Mutations in a minibinder against a Flavobacteriales phospholipase/carboxylesterase/thioesterase domain-containing protein

Target sequence: MSLFYSVQAPETITENTRAIFYIHGYGSNEQDLLALTQDLPKDILHVSFRGRFPVEMSGGYAWYDINFNHPEEYFHKEQAVESLNALLNAFVEIQKKYGIKDGNISLCGFSQGGILAYALAFKNPHLFSKIACMSAYPEEKLLNDIPKDRKKLNQLRFFISHGTDDAIIPIEWGKKGADLLYDLSCYFTFREYMFGHGINQKNYIDLVEFLSNA

Starting binder sequence: VELDLRLPADEEDGVPATRLEAEDEDDSRLIRRAERLVDEILDAYRYGEDPEEKAEEFRDRYADEVDLDAEFDVDEDGDVLFSATLTPRRR

Computed backbone of the complex, before any changes:
């Protein structure tokens, strides 16, 4: 299943070109996180993916359906797995098309997209270097493929962040991400902001710095 | 900024665990200093150098910017446990 995605390519692509892949939140679209690219190095390939399922109320898209009143009680696992597989297929296709090497891909996911970023990072860690999971948590129902050999995760660096006043995904769920990463011996920074569900100015600045460096 | 590291006793097969946590009031410069400390501790561990000595060198190097409150302990398995709090220096 192919995904719609938007590409911002650098003027020159070499064997050392890094890519950043963006995964938006529920009800948003592929344009949401692209505002970051104006402040990132000009030699990066940016690819922002659009969710598979239209959300009529917002005019945007989702990766899987959820019950917003009780997200702990329902999420559409089959849709989530289909979206993960579609993303991985697209990643490999883009790597081939633009010559992006394993280990040169960073993921930037917000909310539902951040939940998927955890799963993508653990399923195929060799593809990635940096993983940003914002306002998200590790959904254990999607994490059946965590490598038993922790050394396979050694090259990953995580930036995980959360608003202290997030009324959509309580910060305690985000902190489960920090606990999991520590248990898996991953290198991560957990960053809190006095904010709700979203990316405020401090979050934006820290994220740009994280993604800018190799 | 809070740091917790566990450095396994078996350096050849061990995988260090690293936690860096920052709150809203911690600015980006303080976070970058904390990340530098983590990298220096991990390098010391990887190359068989003394992580505690590296932490003291870091404290001296950035004494004008950062107050480093660090503690090293050894658990029953021989793993080194590093805990630290970095705060900005006033004045």
């Amino acid at each position: 299943m192919s995904l719609f995605y938007s590409v911002q390519a650098p003027e020159t692509i070499t064997e050392n070109t890094r890519a950043i892949f963006y995964i938006h939140g529920y009800g948003s679209n592929e344009q949401d996180l692209l505002a970051l690219t104006q402040d990132l190095p000009k030699d990066i390939l940016h690819v922002s993916f659009r969710g598979r399922f239209p959300v009529e109320m917002s005019g945007g898209y989702a990766w899987y359906d959820i019950n917003f009143n009780h997200p702990e009680e329902y999420f559409h696992k089959e849709q989530a797995v289909e979206s993960l597989n579609a993303l991985l297929n697209a990643f490999v296709e883009i790597q081939k098309k633009y010559g992006i090497k394993d280990g040169n891909i960073s993921l930037c996911g917000f909310s539902q997209g951040g939940i998927l970023a955890y799963a993508l990072a653990f399923k195929n860690p060799h593809l990635f270097s940096k993983i940003a999971c914002m306002s998200a948590y590790p959904e254990e129902k999607l994490l059946n493929d965590i490598p038993k050999d922790r050394k396979k995760l050694n090259q990953l660096r995580f930036f995980i962040s959360h608003g202290t006043d997030d009324a959509i995904i309580p910060i305690e769920w985000g902190k489960k991400g920090a606990d999991l990463l520590y248990d898996l011996s991953c290198y991560f920074t957990f960053r809190e902001y006095m904010f709700g569900h979203g990316i405020n100015q401090k979050n934006y600045i820290d994220l740009v710095e994280f993604l800018s460096n190799a | 900024v809070e740091l917790d590291l566990r450095l396994p006793a078996d350096e050849e097969d061990g995988v260090p665990a690293t936690r860096l946590e920052a709150e809203d009031e911690d600015d980006s410069r303080l976070i970058r200093r904390a990340e530098r400390l983590v990298d220096e501790i991990l390098d010391a561990y990887r190359y068989g150098e003394d992580p505690e000595e590296k932490a003291e060198e870091f404290r001296d190097r950035y004494a004008d910017e950062v107050d480093l409150d660090a503690e090293f302990d050894v658990d029953e398995d021989g793993d080194v446990l590093f805990s630290a709090t970095l705060t900005p220096r006033r004045r």

The structures and binding outcomes described here were all predicted by computation, and none was measured.

1. Mutating R to E at position 19, in the binder's second strand, made predicted binding much weaker. R19 had formed a salt bridge with the target's D179 and lain against its Y182 and F188. The variant could not be placed reliably on the target, plausibly because glutamate brought negative charge toward D179 and offered a shorter chain to the aromatic rings.

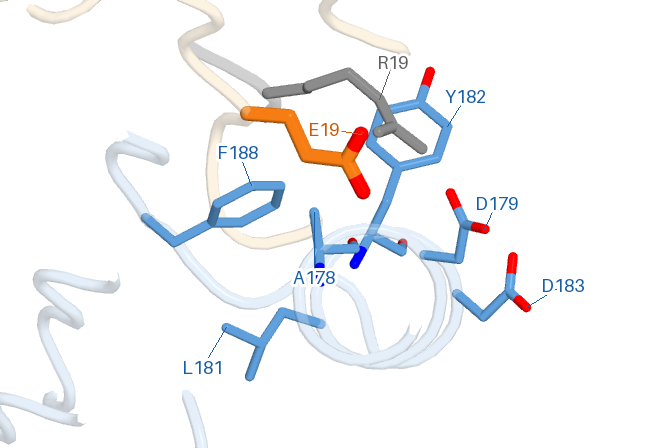
R to E at position 19, overlaid on the incumbent's pose near target D179, Y182 and F188, with the old side chain gray, the new one orange and target residues blue. These views use one predicted model apiece and draw its polar contacts as dashes; only those that persist from model to model count as bonds in the text.

2. With D to Q at position 13, in a binder loop, predicted affinity was lower. D13 had made a salt bridge with the target's K151, which the neutral glutamine only grazed. The salt bridge from binder D24 to target K202 also disappeared, although the backbone of binder D26 picked up that lysine. The loss of charge pairing probably accounted for the decline.

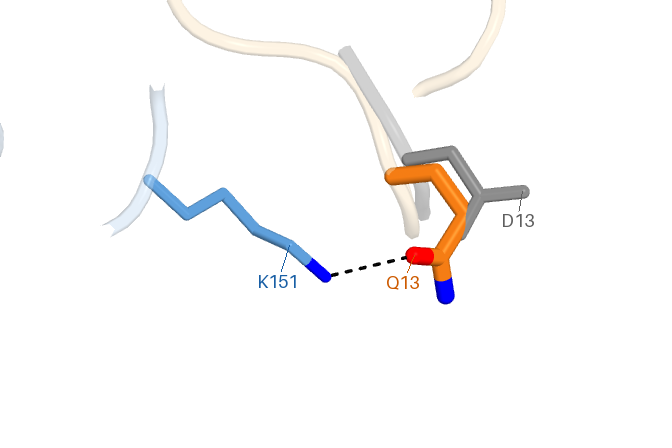
D to Q at position 13, with target K151.

3. S to A at position 28, in the binder's first helix, left predicted affinity essentially unchanged. Removing the hydroxyl removed a hydrogen bond to the target's D206, while binder V15 gained a contact with target N154. The hydrogen bond seemed dispensable, as exposed ones often are when water can substitute. The incumbent was retained.

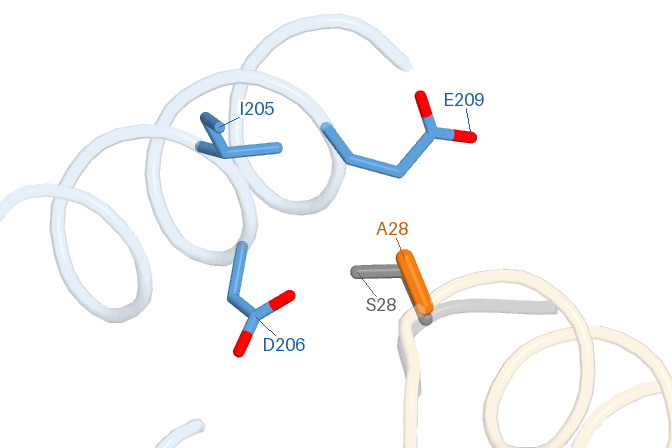
S to A at position 28, with target I205, D206 and E209.

4. Predicted binding was far weaker after L to Y at position 20, in the second strand. L20 had paired its backbone with the target's F188 and F190, strand to strand, and rested its side chain on T189. No dependable complex emerged with tyrosine, whose large, rigid ring may not have fitted where the backbones came so close.

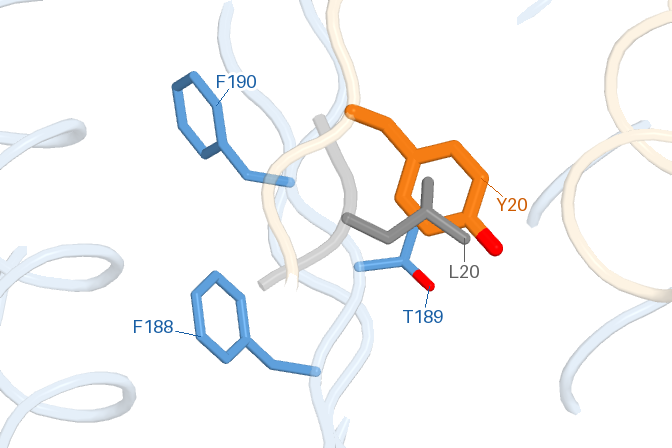
L to Y at position 20, with target F188, T189 and F190.

5. A to S at position 22, further along that strand, was expected to reduce affinity. Serine kept the backbone hydrogen bonds to the target's F190 and E192, and binder L42 even gained a contact with target Y187, so the contacts did not explain the result. One possibility is that the hydroxyl was partly buried without a partner.

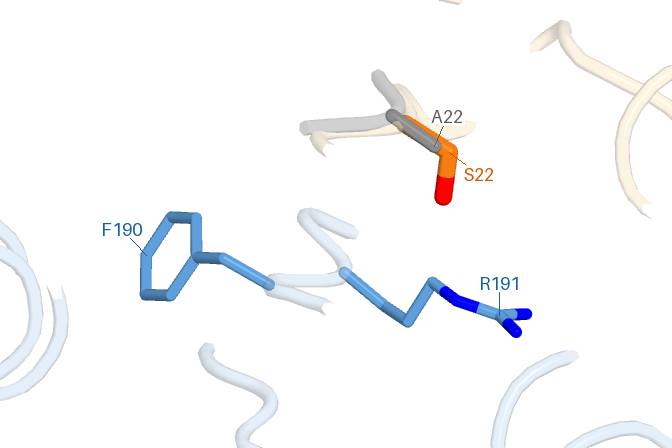
A to S at position 22, with target F190 and R191.

6. Changing V to K at position 15, in the loop before the second strand, lowered predicted affinity sharply. V15 had nestled against the target's R150, K151 and S185, with a backbone hydrogen bond to S185. The variant's binding mode was uncertain. Valine could use the aliphatic stems of those basic residues, whereas lysine presumably met repulsion from their charged ends.

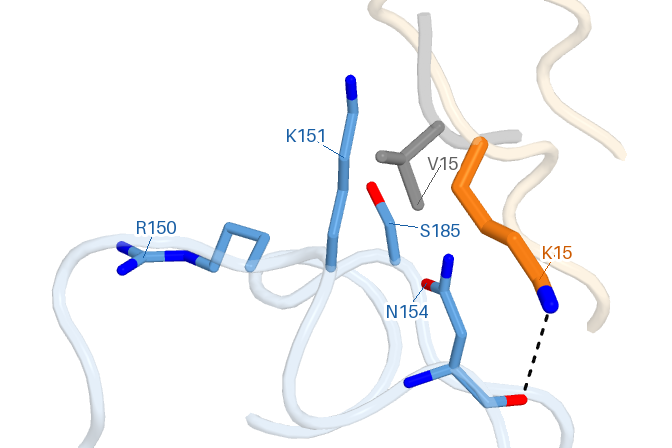
V to K at position 15, with target R150, K151, N154 and S185.

7. L to V at position 5, in the first strand, made no real difference to predicted binding. L5 had only brushed the target's Y182, and valine made no persistent contact. Binder R6 moved away from the like charge of target R150, and binder V15 lost its hydrogen bond to S185, changes that may have offset each other. The incumbent stayed.

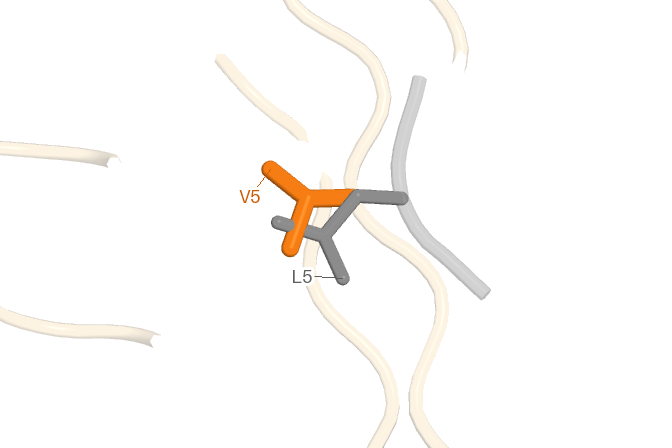
L to V at position 5, with no target residue near enough to be drawn.

8. A large drop in predicted affinity followed D to K at position 24, in the loop after the second strand. D24 had hydrogen bonded to the backbone of the target's E192 and M194, touched Y193 and formed a salt bridge with K202. The variant found no well-defined position on the target. Reversing the charge probably turned attraction to K202 into repulsion and unsettled the loop's other contacts.

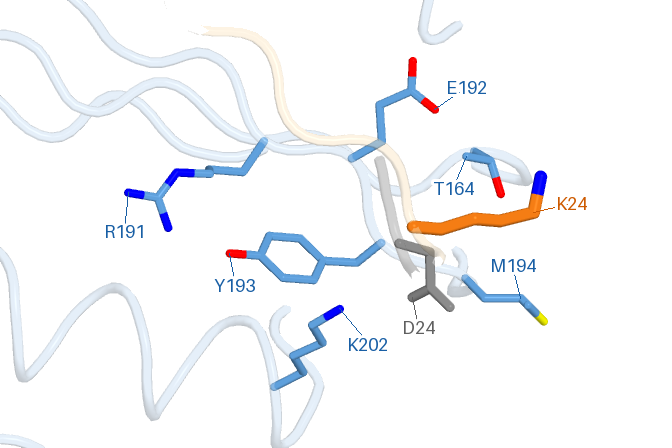
D to K at position 24, with target R191, E192, Y193, M194 and K202.

9. A to I at position 17, early in the second strand, was expected to reduce affinity greatly. The alanine methyl had sat against the target's Y182 and S185, and with isoleucine the complex could not be modelled with confidence. The likely cause was crowding, since a branched side chain here could hold the strand away from the target.

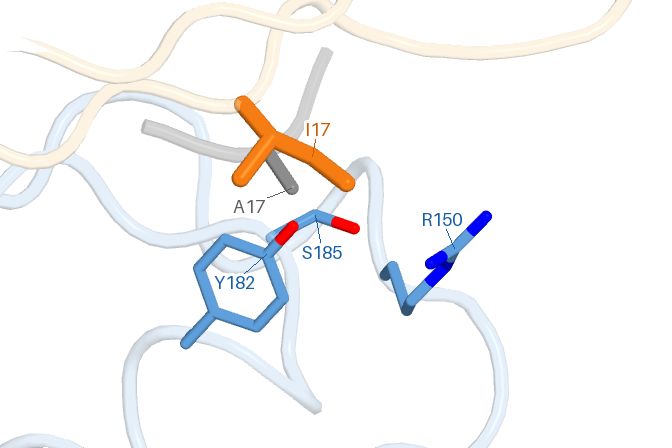
A to I at position 17, with target R150, Y182 and S185.

10. With L to M at position 20, predicted binding was weaker. Methionine preserved the backbone pairing with the target's F188 and F190 and the contact with T189. Binder L42 reached target Y187 and binder R6 moved away from target R150, neither of which explained a loss. The flexible, unbranched chain may have filled the site less snugly than leucine, though it was tolerated better than tyrosine.

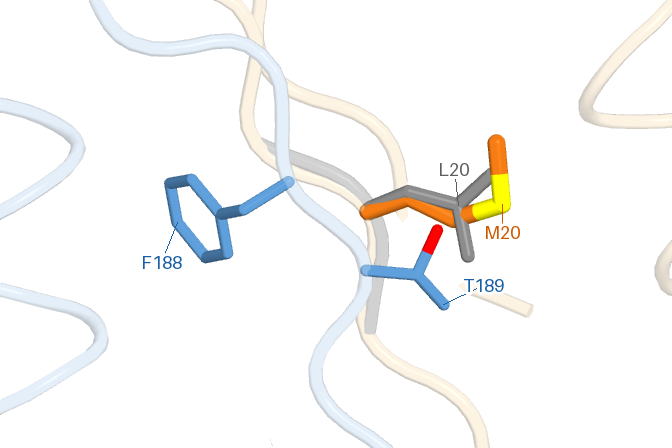
L to M at position 20, with target F188 and T189.

11. Replacing E with N at position 35, in the first helix, gave much lower predicted affinity. E35 had hydrogen bonded to the target's T189, and the variant had no trustworthy bound arrangement. Asparagine is shorter, uncharged and less suited to helices, so it may have fallen short of T189, disturbed the helix, or both.

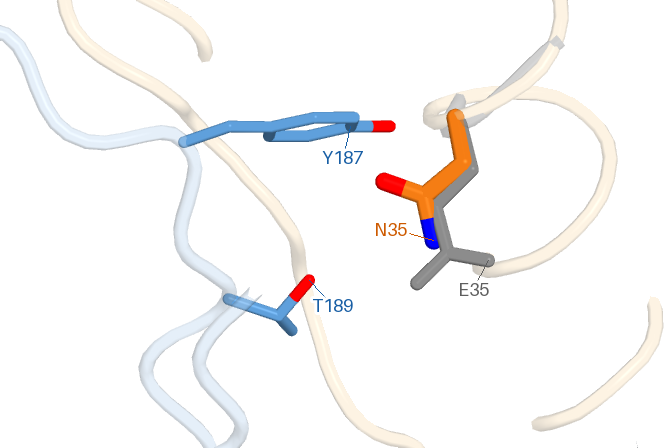
E to N at position 35, overlaid on the incumbent's pose near target Y187 and T189.

12. Predicted affinity was much higher with V in place of I at position 31, in the first helix. Both residues lay against the target's R191. The variant actually lost the contact from binder T18 to target Y187 and the backbone hydrogen bond from binder L20 to target F188, so the contacts did not account for the gain. Removing a methyl group may have let the helix settle more comfortably over R191. This variant became the incumbent.

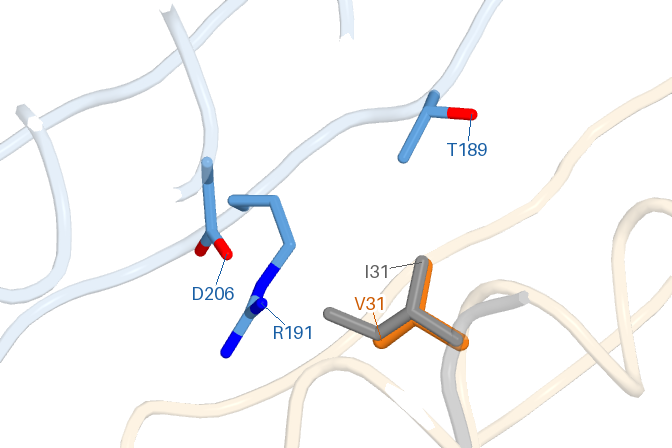
I to V at position 31, with target T189, R191 and D206.

13. L to I at position 20, made on the V31 incumbent, was expected to enhance affinity. Isoleucine touched the target's Y187 as well as T189, kept the backbone bond to F190 and restored the one to F188. Binder T18 regained Y187 and paired its backbone with target C186, and binder D4 met target Y182, although binder E23 and D24 lost backbone bonds to R191 and E192, respectively. Beta-branched residues favor strands, and this one apparently steadied the pairing while remaining compact, which neither tyrosine nor methionine had offered. I20 was carried forward with V31.

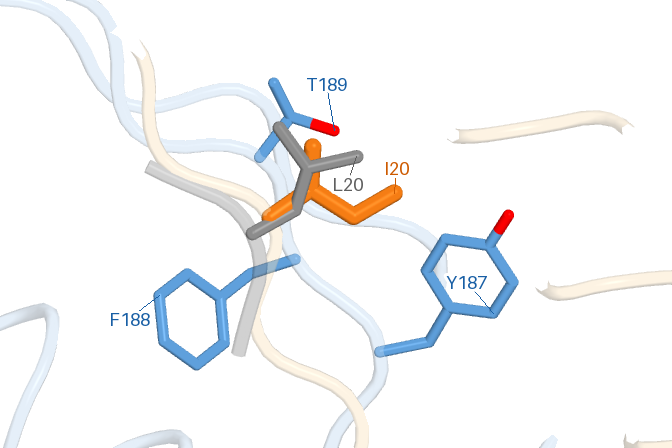
L to I at position 20, with target Y187, F188 and T189.

14. E to T at position 23, just past the second strand, left predicted binding about the same. E23 had lain against the target's like-charged E192. Threonine removed that pairing and made a backbone hydrogen bond to target R191. Binder D24 gained contacts with target E192, Y193 and M194, but it and binder E25 let go of R191, and E25 also left Y193. The loop seemed to have traded one set of contacts for a comparable one, and the incumbent kept E23.

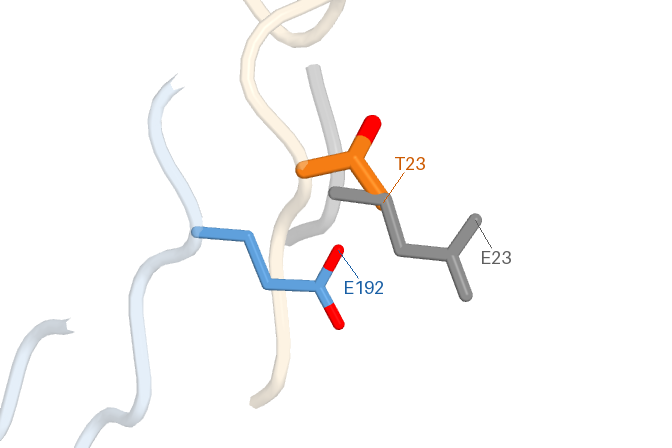
E to T at position 23, with target E192.

15. Predicted binding was stronger after V to A at position 38, in the first helix. Alanine still touched the target's Y187, and the only contact lost was between binder R32 and target E209. With no new contact to explain the gain, a closer fit against the ring or alanine's greater helix propensity were plausible causes. The mutation was kept.

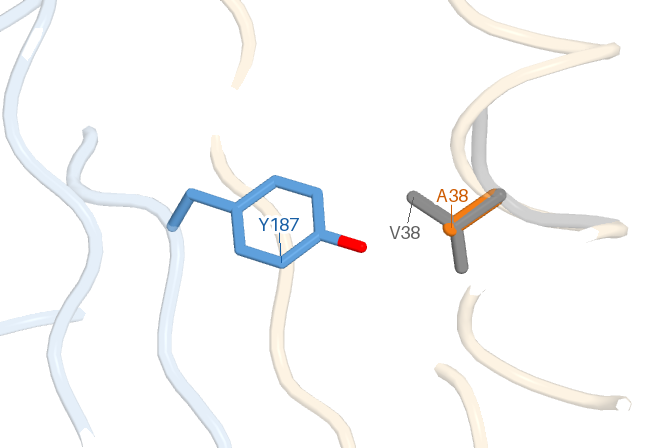
V to A at position 38, with target Y187.

The best design carried I to V at position 31, L to I at position 20 and V to A at position 38. Its interface was modelled with confidence, and its predicted affinity was much higher than that of the starting binder.

Final binder sequence: VELDLRLPADEEDGVPATRIEAEDEDDSRLVRRAERLADEILDAYRYGEDPEEKAEEFRDRYADEVDLDAEFDVDEDGDVLFSATLTPRRR

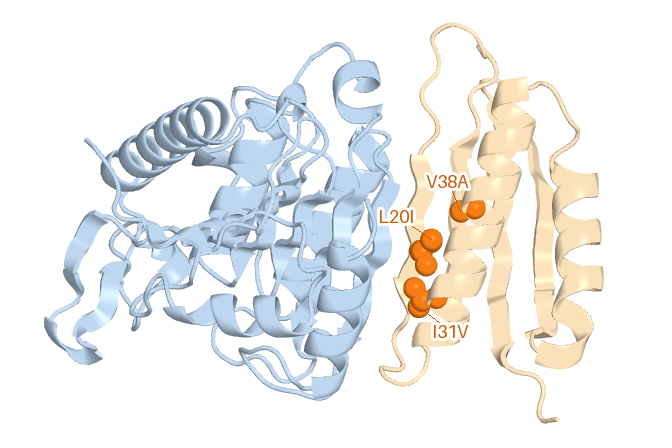
The final complex, with the target pale blue, the binder pale orange and side chains that differ from the start shown as orange spheres.

Overall, the predictions favored a binder that paired a strand with the target's C186 to E192 segment, through backbone bonds from positions 18, 20 and 22, and laid a helix over Y187, T189 and R191. Compact side chains suited this core: alanine at binder positions 17, 22 and 38, valine at 31 and isoleucine at 20. Isoleucine at 17, serine at 22, and tyrosine or methionine at 20 were all expected to reduce affinity.

Around the core, the predictions favored keeping binder E35 for target T189, valine at 15 against target R150 and K151, and arginine at 19. That arginine still lay against target Y182 and F188 in the final model, though without its salt bridge to D179. Acidic binder residues met the target's basic ones: D13 with K151, D39 with R157, and the loop from D24 to D26 with K202, where E25 and D26 finally made the salt bridges. Binder positions 5, 23 and 28 tolerated the mutations tried. The changes to avoid most, by these predictions, were added bulk along the paired strand, lysine at 15 or 24, glutamate at 19 and asparagine at 35.